# Fitting a minibinder to the strands and helices of a DUF3240 protein

A site built from strands and helices poses two chemical problems at once. Strand backbones need precisely aligned hydrogen-bond partners, while the hydrophobic and charged side chains around them need neighbours of suitable shape and polarity. A 68-residue minibinder faced such a site on its target, a DUF3240 domain-containing protein from Microlunatus. All structures and binding outcomes described here were computed rather than measured.

Target sequence: MSTAVTFTFVGPAAFARLLALRLTEEGLAPRYEPPAELRDDAGSLAMVQVAFTVGTNASAVGGVVEVVRNLATRYHGRFEIDDVQVQLGGPSGRRVP

Starting binder: MSKILKLILKLFKKFKKNKPKKGDYAEFIVKNGGKYSSIEVEMSKDDVDKIIKELLLQKKKVRIYIDQ

Predicted starting complex, target first:
């Protein structure tokens, strides 16, 4: 049984390219419609919105999460899943209750 | 309690299994009726990944932001 994962990246075009590269390196074969900023090969900082589709089995979802988490952690990004945002590491600091 | 908050707490119970390493930290910000609630937790990256994976499998709309 195959499971398709779809998600939208919002950020600089260079990071969308990096995300696509990392997913490809993991063998996840991402599909997406690249905007013009992504096709220019320059290290563009223009903000883009790109919808990625990764269609594999359920175990590949873990690979997608690992790739996205690593990028989000390194570059201070975040997930937004419906009404939930997840911030990993970085400058937010820890709060002691 | 909102349905999404109940889901998050259930996922904590289900997937919080590994001892977090120093510096392991996650913040879950939950929007409920126009209000945000923050849940800060020391949690291993592997356990957080399992929660994110489960959310992706249950939900249809996911966005990843990298702000500069």
């Amino acid at each position: 049984m195959s499971t398709a994962v779809t998600f939208t990246f919002v950020g600089p075009a260079a990071f969308a390219r990096l995300l696509a590269l990392r997913l490809t390196e993991e063998g996840l074969a991402p599909r997406y419609e690249p905007p013009a900023e992504l096709r220019d090969d320059a290290g563009s900082l223009a903000m883009v919105q790109v919808a990625f589709t990764v269609g594999t089995n359920a175990s590949a979802v873990g690979g997608v999460v690992e790739v996205v988490r690593n990028l989000a952690t390194r570059y201070h990004g975040r997930f937004e899943i419906d009404d939930v945002q997840v911030q990993l590491g970085g400058p937010s600091g820890r709060r002691v209750p | 309690m909102s349905k999404i908050l109940k889901l998050i707490l259930k996922l904590f119970k289900k997937f919080k299994k590994n001892k977090p390493k120093k510096g392991d930290y996650a913040e879950f910000i939950v929007k409920n009726g126009g209000k945000y609630s923050s849940i800060e937790v020391e949690m291993s990256k592997d356990d957080v990944d399992k929660i994110i994976k489960e959310l992706l499998l249950q939900k249809k709309k996911v966005r990843i932001y990298i702000d500069q």

A script chose the substitutions and applied them to the best design so far, called the incumbent. Residues belong to the binder unless identified as the target's.

## Design 1: p.Ile29Leu

The substitution p.Ile29Leu had no appreciable effect on predicted binding. In strand 1, both residues lay against target Gln85 and shared a backbone hydrogen bond with it, although Gln68 lost its contact with target Phe15. Backbone pairing probably made the choice between these isomers unimportant. The starting design remained the incumbent.

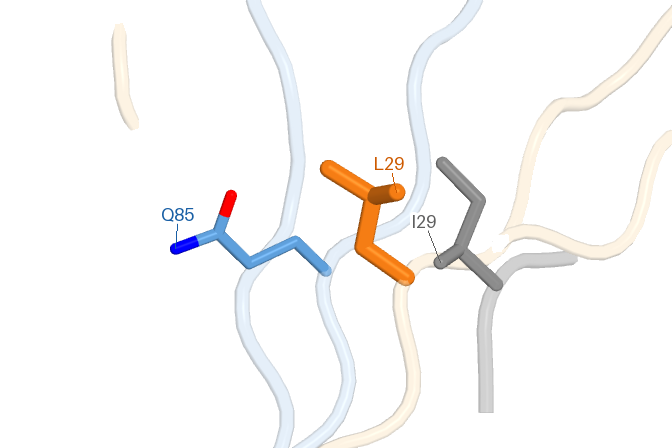
Close-up of p.Ile29Leu beside target Gln85, with the old side chain gray, the new one orange and the target residue blue. The close-ups each come from a single predicted structure, whose polar contacts are dashed; the text follows the consensus of the predictions, so the two can differ.

## Design 2: p.Val62Gln

In silico, p.Val62Gln lowered affinity for the target. Val62, in strand 3, had nestled against target Phe7 and Ile81 while pairing with the backbone of target Thr8. The variant could not be placed reliably, so its contacts were unknown, but a longer, polar side chain plausibly suited those hydrophobic surroundings poorly. Valine stayed.

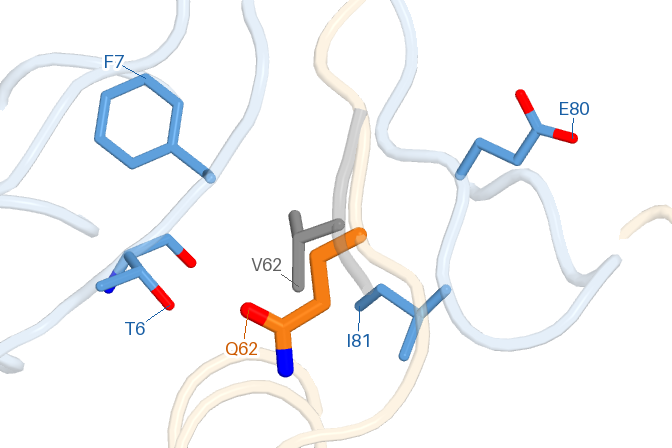
The substitution p.Val62Gln with target Thr6, Phe7, Glu80 and Ile81.

## Design 3: p.Lys59Arg and p.Arg63Gln

The modelled variant carrying p.Lys59Arg and p.Arg63Gln seemed to bind about as strongly as the incumbent. Loop residue 59 went from having no lasting contact to grazing target Met1. In strand 3, Gln63 lost arginine's salt bridge to target Glu80 but kept the backbone hydrogen bond, suggesting that the charge pair was dispensable here. Neither substitution was kept.

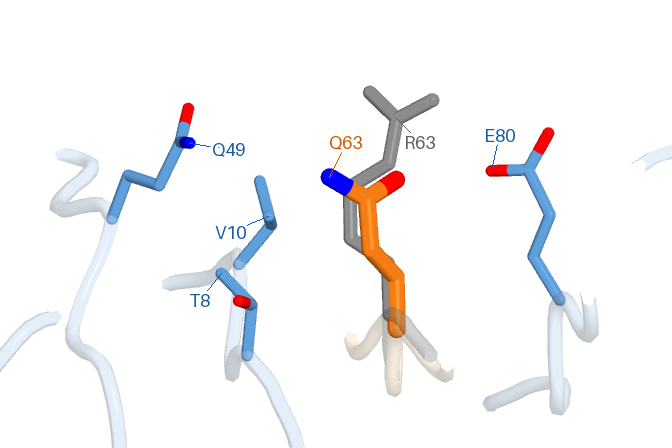
The substitution p.Arg63Gln with target Thr8, Val10, Gln49 and Glu80.

## Design 4: p.Phe28Ile

When it came to p.Phe28Ile, predicted binding got better. Phe28, in strand 1, had rested against target Val84 and Val86, whereas isoleucine only brushed target Val84 and Gln85. Elsewhere, Ile4 gained contact with target Ile81 and Asp82, while Lys61 lost a backbone hydrogen bond and Val62 its hydrophobic contacts. Removing the ring may have let the binder settle differently, though these mixed changes did not clearly explain the gain. This design became the incumbent.

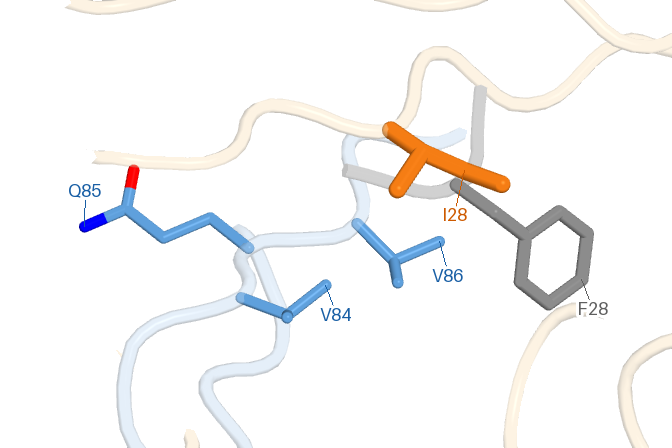
The substitution p.Phe28Ile with target Val84, Gln85 and Val86.

## Design 5: p.Tyr65Val

With p.Tyr65Val, computed affinity improved over the incumbent. By this stage, the tyrosine side chain in strand 3 leaned only on target Val10. Valine also engaged target Arg78 and Glu80 and preserved the backbone bond to that arginine, while Ser2 gained a hydrogen bond to target Asp83. Compact and β-branched, valine favors strand conformations, which may have improved the fit. It was carried forward.

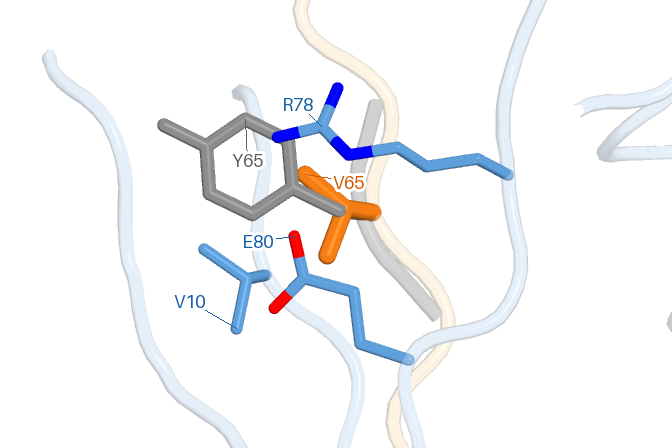
The substitution p.Tyr65Val with target Val10, Arg78 and Glu80.

## Design 6: p.Asp24Glu and p.Ile64Val

After p.Asp24Glu and p.Ile64Val, the binder was predicted to hold the target more tightly than the incumbent did. The longer Glu24 just reached target Gly89 and Gly90 from a loop position that had lacked a stable partner. In strand 3, Val64 retained isoleucine's backbone bonds and hydrophobic neighbours and added target Phe9. Tyr25 also met target Gly89, although the Ser2 hydrogen bond disappeared. Either substitution could have driven the gain, and both were kept.

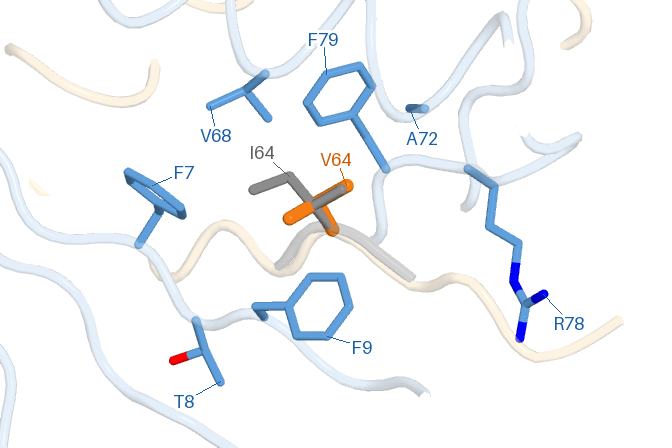
The substitution p.Ile64Val among target residues including Phe7, Phe9, Val68 and Phe79.

## Design 7: p.Lys45Leu and p.Gln68Asn

Together, p.Lys45Leu and p.Gln68Asn improved predicted binding. Lys45, in helix 2, had placed a positive charge beside target Arg69. Leucine kept that contact without the likely repulsion and reached target Leu88 too. At the C-terminus, Asn68 traded glutamine's glancing contact with target Phe15 for a hydrogen bond to the backbone of target Tyr75. Their contributions could not be separated, and both entered the incumbent.

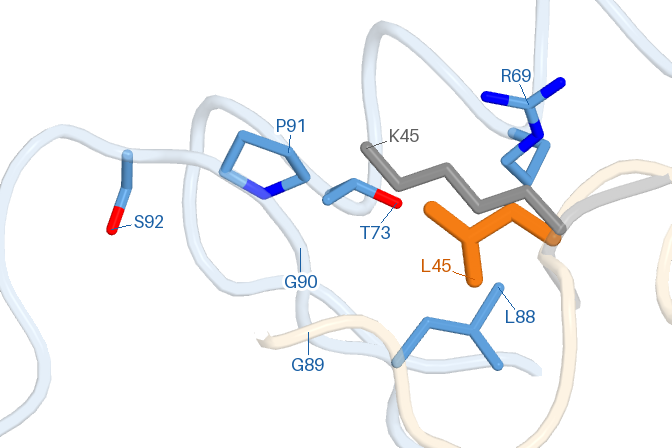
The substitution p.Lys45Leu with target Arg69, Thr73 and Leu88 through Ser92.

## Design 8: p.Ser37Thr and p.Val41Gly

In silico, p.Ser37Thr with p.Val41Gly sharply lowered affinity. Neither strand 2 position had made sustained contact with the target, and the variant yielded no trustworthy complex. Glycine removes hydrophobic bulk and loosens a strand, so damage to the binder's own fold was one possible cause. The pair was discarded.

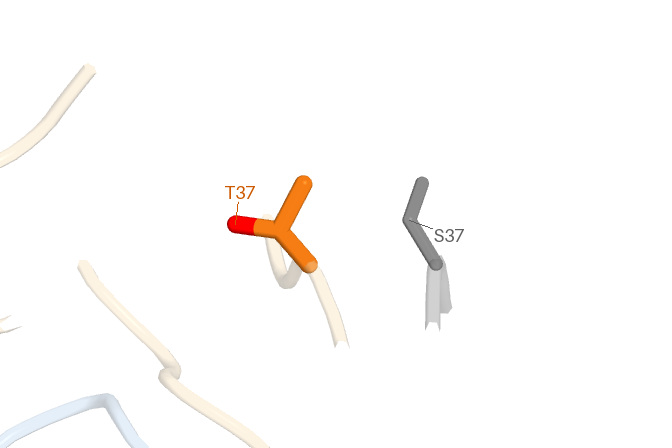
The substitution p.Ser37Thr, with the variant overlaid on the earlier design's pose and no target residue near enough to draw.

## Design 9: p.Gln58Arg

The modelled p.Gln58Arg variant seemed to bind about as strongly as the incumbent. Neither side chain consistently reached the target from this helix 2 position, so the added charge apparently had no partner there. Glutamine was retained.

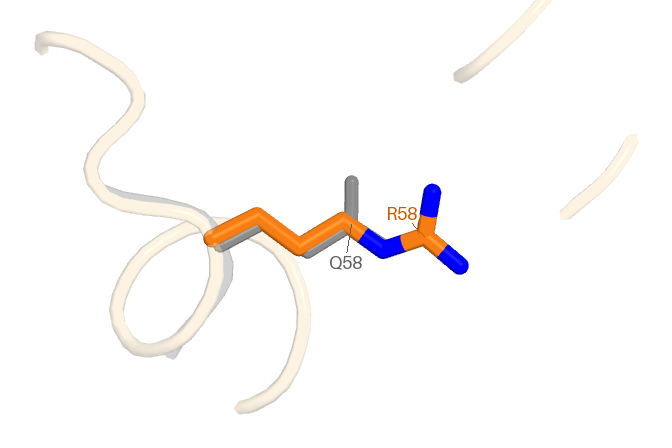
The substitution p.Gln58Arg, with no target residue near enough to draw.

## Design 10: p.Lys35Val and p.Lys61Pro

As for p.Lys35Val with p.Lys61Pro, predicted binding stayed about where it was. Position 35, in strand 2, remained outside the interface, and Pro61 skimmed target Glu80, Ile81 and Asp82 as lysine had. The loop evidently accommodated proline's constrained backbone. The incumbent was unchanged.

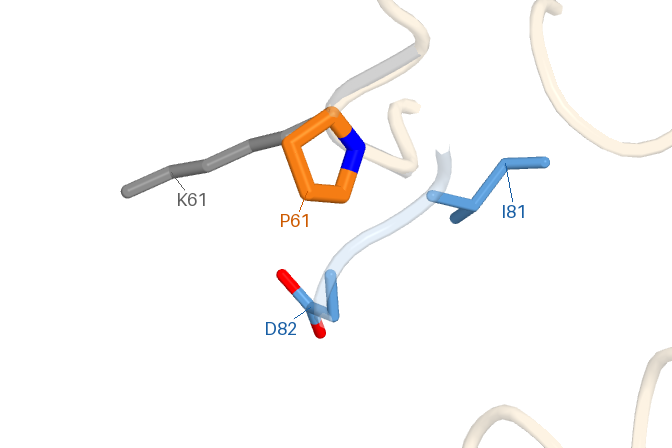
The substitution p.Lys61Pro with target Ile81 and Asp82.

## Design 11: p.Val41Gly and p.Asp47Thr

With p.Val41Gly and p.Asp47Thr, computed affinity was greatly diminished versus the incumbent. Neither Val41 in strand 2 nor Asp47 in helix 2 had a regular target partner, and the variant's placement was uncertain. Glycine at position 41 was shared with design 8, strengthening the suspicion that valine supported the fold, although that change was not tested alone. Both substitutions were dropped.

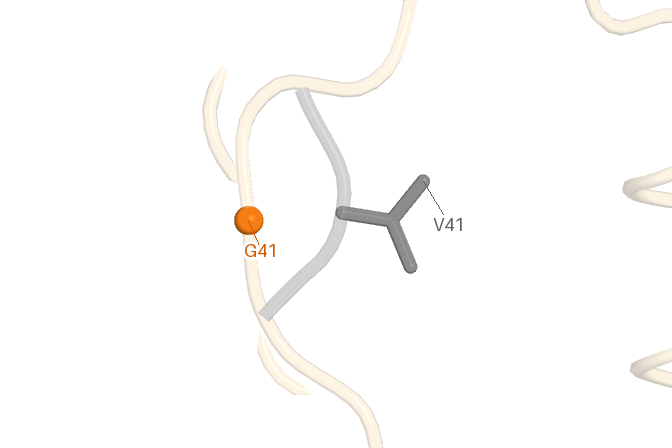
The substitution p.Val41Gly, with the variant overlaid on the earlier design's pose and no target residue within drawing range.

## Design 12: p.Glu24Asn and p.Leu57Phe

After p.Glu24Asn and p.Leu57Phe, the binder was predicted to hold the target far more loosely than the incumbent did. Glu24 had by now settled against target Gly90 and Pro91, while Leu57, in helix 2, lightly met target Thr3, Val5 and Val61. Neither replacement maintained contact. The binder shifted, separating Tyr25 from target Gly89, and Leu45 and Val48 from target Leu88. Losing this stretch of the target may have been costly, but neither substitution could be blamed alone. Neither was kept.

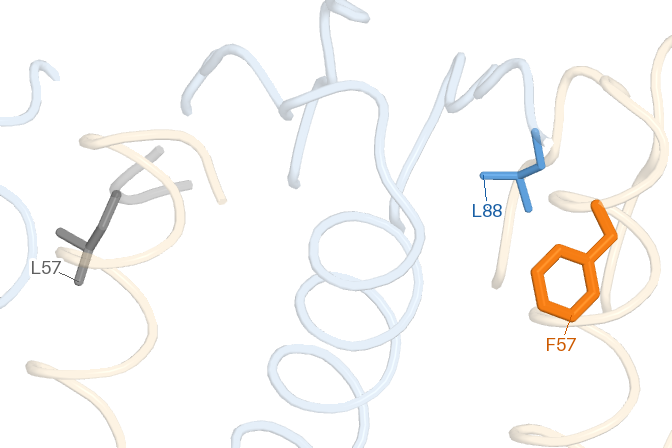
The substitution p.Leu57Phe with target Leu88, the old binder overlaid on the new pose.

## Design 13: p.Asp49Glu

The substitution p.Asp49Glu weakened predicted binding. From helix 2, both acids contacted target Val65 and formed a salt bridge with target Arg69. Glutamate's extra methylene, however, brought its negative charge near target Glu66. Repulsion probably outweighed both a new hydrogen bond to that residue's backbone and a new contact between Leu45 and target Thr73. Aspartate stayed.

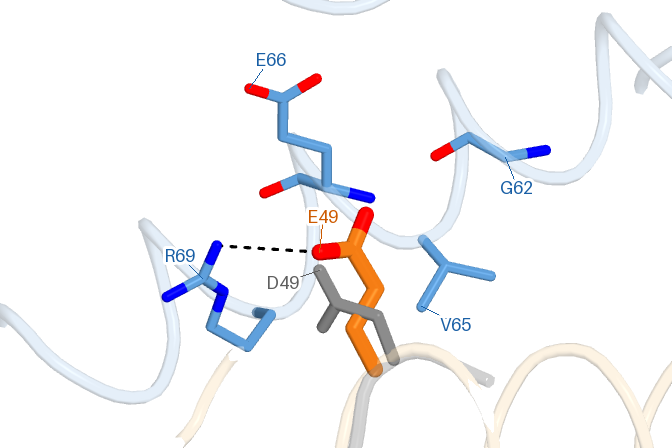
The substitution p.Asp49Glu with target Gly62, Val65, Glu66 and Arg69.

## Design 14: p.Ser37Thr

In silico, p.Ser37Thr alone left affinity essentially unaltered. Neither small hydroxyl-bearing residue engaged the target from strand 2. This tolerance further implicated p.Val41Gly in the loss seen in design 8. The incumbent kept serine.

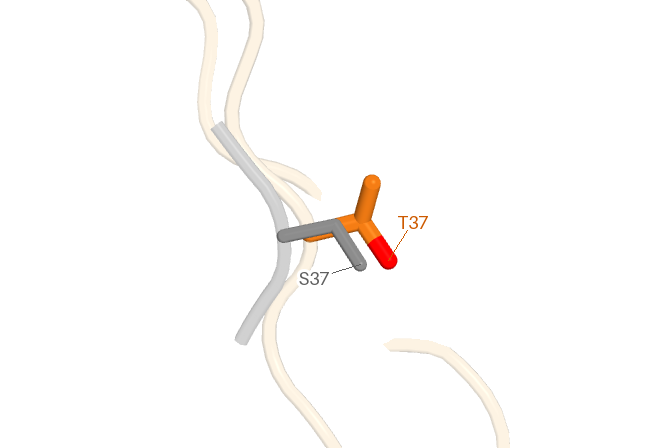
The substitution p.Ser37Thr, with no target residue close enough to show.

## Design 15: p.Gly23Ile

The modelled p.Gly23Ile variant seemed to bind much less strongly than the incumbent. Gly23 had grazed target Gly89, Gly90 and Arg95, but isoleucine found no lasting partner. Tyr25 lost target Gly89 and Leu45 lost target Leu88, and gains elsewhere, including a backbone bond from Lys31 to target Asp83, did not compensate. This loop may have needed glycine's small size or unusual backbone angles. The substitution was rejected.

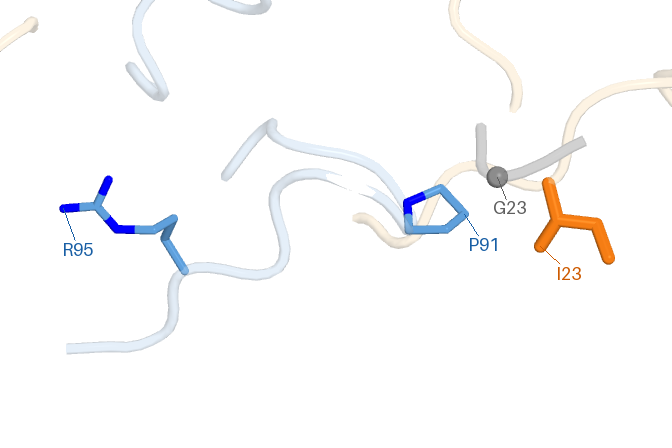
The substitution p.Gly23Ile with target Pro91 and Arg95.

## Design 16: p.Ser38Pro and p.Lys61Pro

When it came to p.Ser38Pro with p.Lys61Pro, predicted binding got worse. Position 38 stayed off the interface and position 61 kept its faint contacts, yet among several rearrangements, Tyr25 and Leu45 again parted from target Gly89 and Leu88. Because Pro61 had been tolerated in design 10, Pro38 was the likelier cause: lacking an amide hydrogen, it could have distorted strand 2. The pair was set aside.

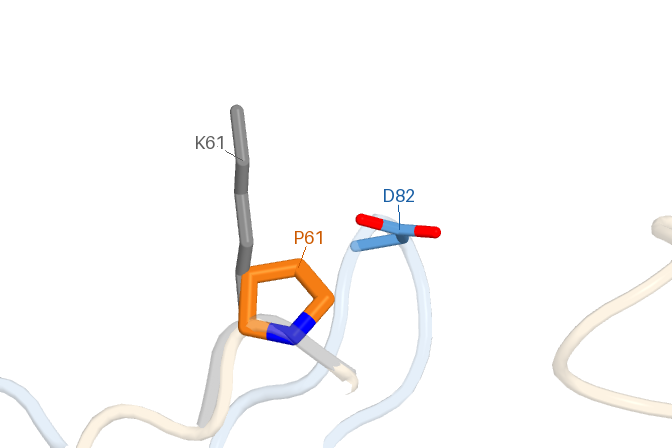
The substitution p.Lys61Pro with target Asp82.

## Design 17: p.Leu57Phe and p.Arg63Tyr

With p.Leu57Phe and p.Arg63Tyr, computed affinity was retained at about the incumbent's level. Phe57 made fuller contact than leucine with target Val5 and Val61. Tyr63 gave up the salt bridge to target Glu80 but kept the backbone bond and lay against target Thr8, Val10 and Glu80. Added packing may have offset the lost charge pair. Tolerance of Phe57 here also pointed to p.Glu24Asn as the likelier problem in design 12. Neither substitution was adopted.

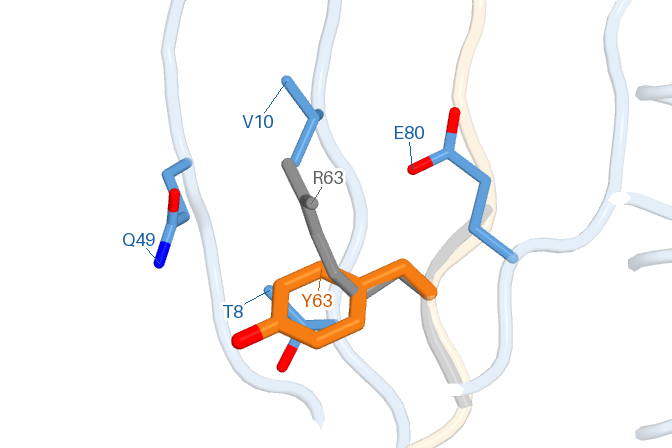
The substitution p.Arg63Tyr with target Thr8, Val10, Gln49 and Glu80.

## What this target wants from a binder

Design 7 was the overall best, with a confidently modelled interface and far better predicted binding than the start. It carried p.Asp24Glu, p.Phe28Ile, p.Lys45Leu, p.Ile64Val, p.Tyr65Val and p.Gln68Asn.

Final binder: MSKILKLILKLFKKFKKNKPKKGEYAEIIVKNGGKYSSIEVEMSLDDVDKIIKELLLQKKKVRVVIDN

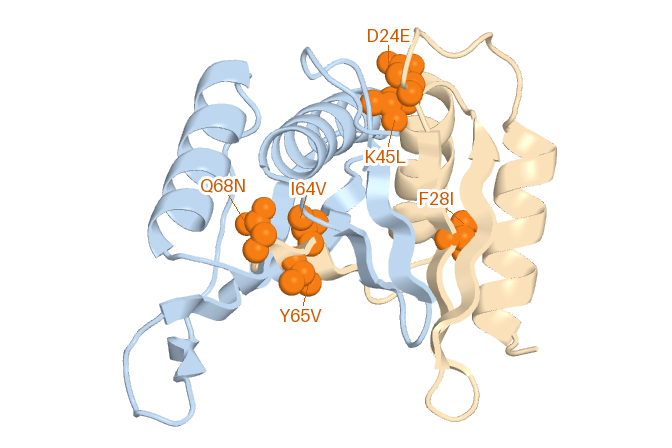
The final complex, with the target pale blue, the binder pale orange and side chains that differ from the start as orange spheres.

The predictions favored backbone pairing through two binder strands. Tyr25, Glu27 and Ile29 paired with target Gly89, Gln87 and Gln85, while residues 62 to 66 paired with target Thr8, Val10, Arg78 and Glu80. Hydrophobic, β-branched side chains suited positions 28, 62, 64, 65 and 66, and outperformed the original aromatic rings at 28 and 65. Position 63 was more permissive.

Around these strands, the favored model set Ile4, Ile8, Ile52 and Leu55 against the target's hydrophobic surface. Near target Arg69, it placed nonpolar Leu45 and the short acid Asp49. It also combined Gly23 with an acid at 24 beside the target's loop, and ended with Asn68 hydrogen-bonded to the target's backbone.

The predictions argued against glutamine at 62, a longer acid at 49 and bulk at 23. Paired substitutions also cautioned, less directly, against positive charge at 45, asparagine at 24, proline at 38 and glycine at 41. The last two suggested that strand 2 needs to stay well formed even where it does not meet the target.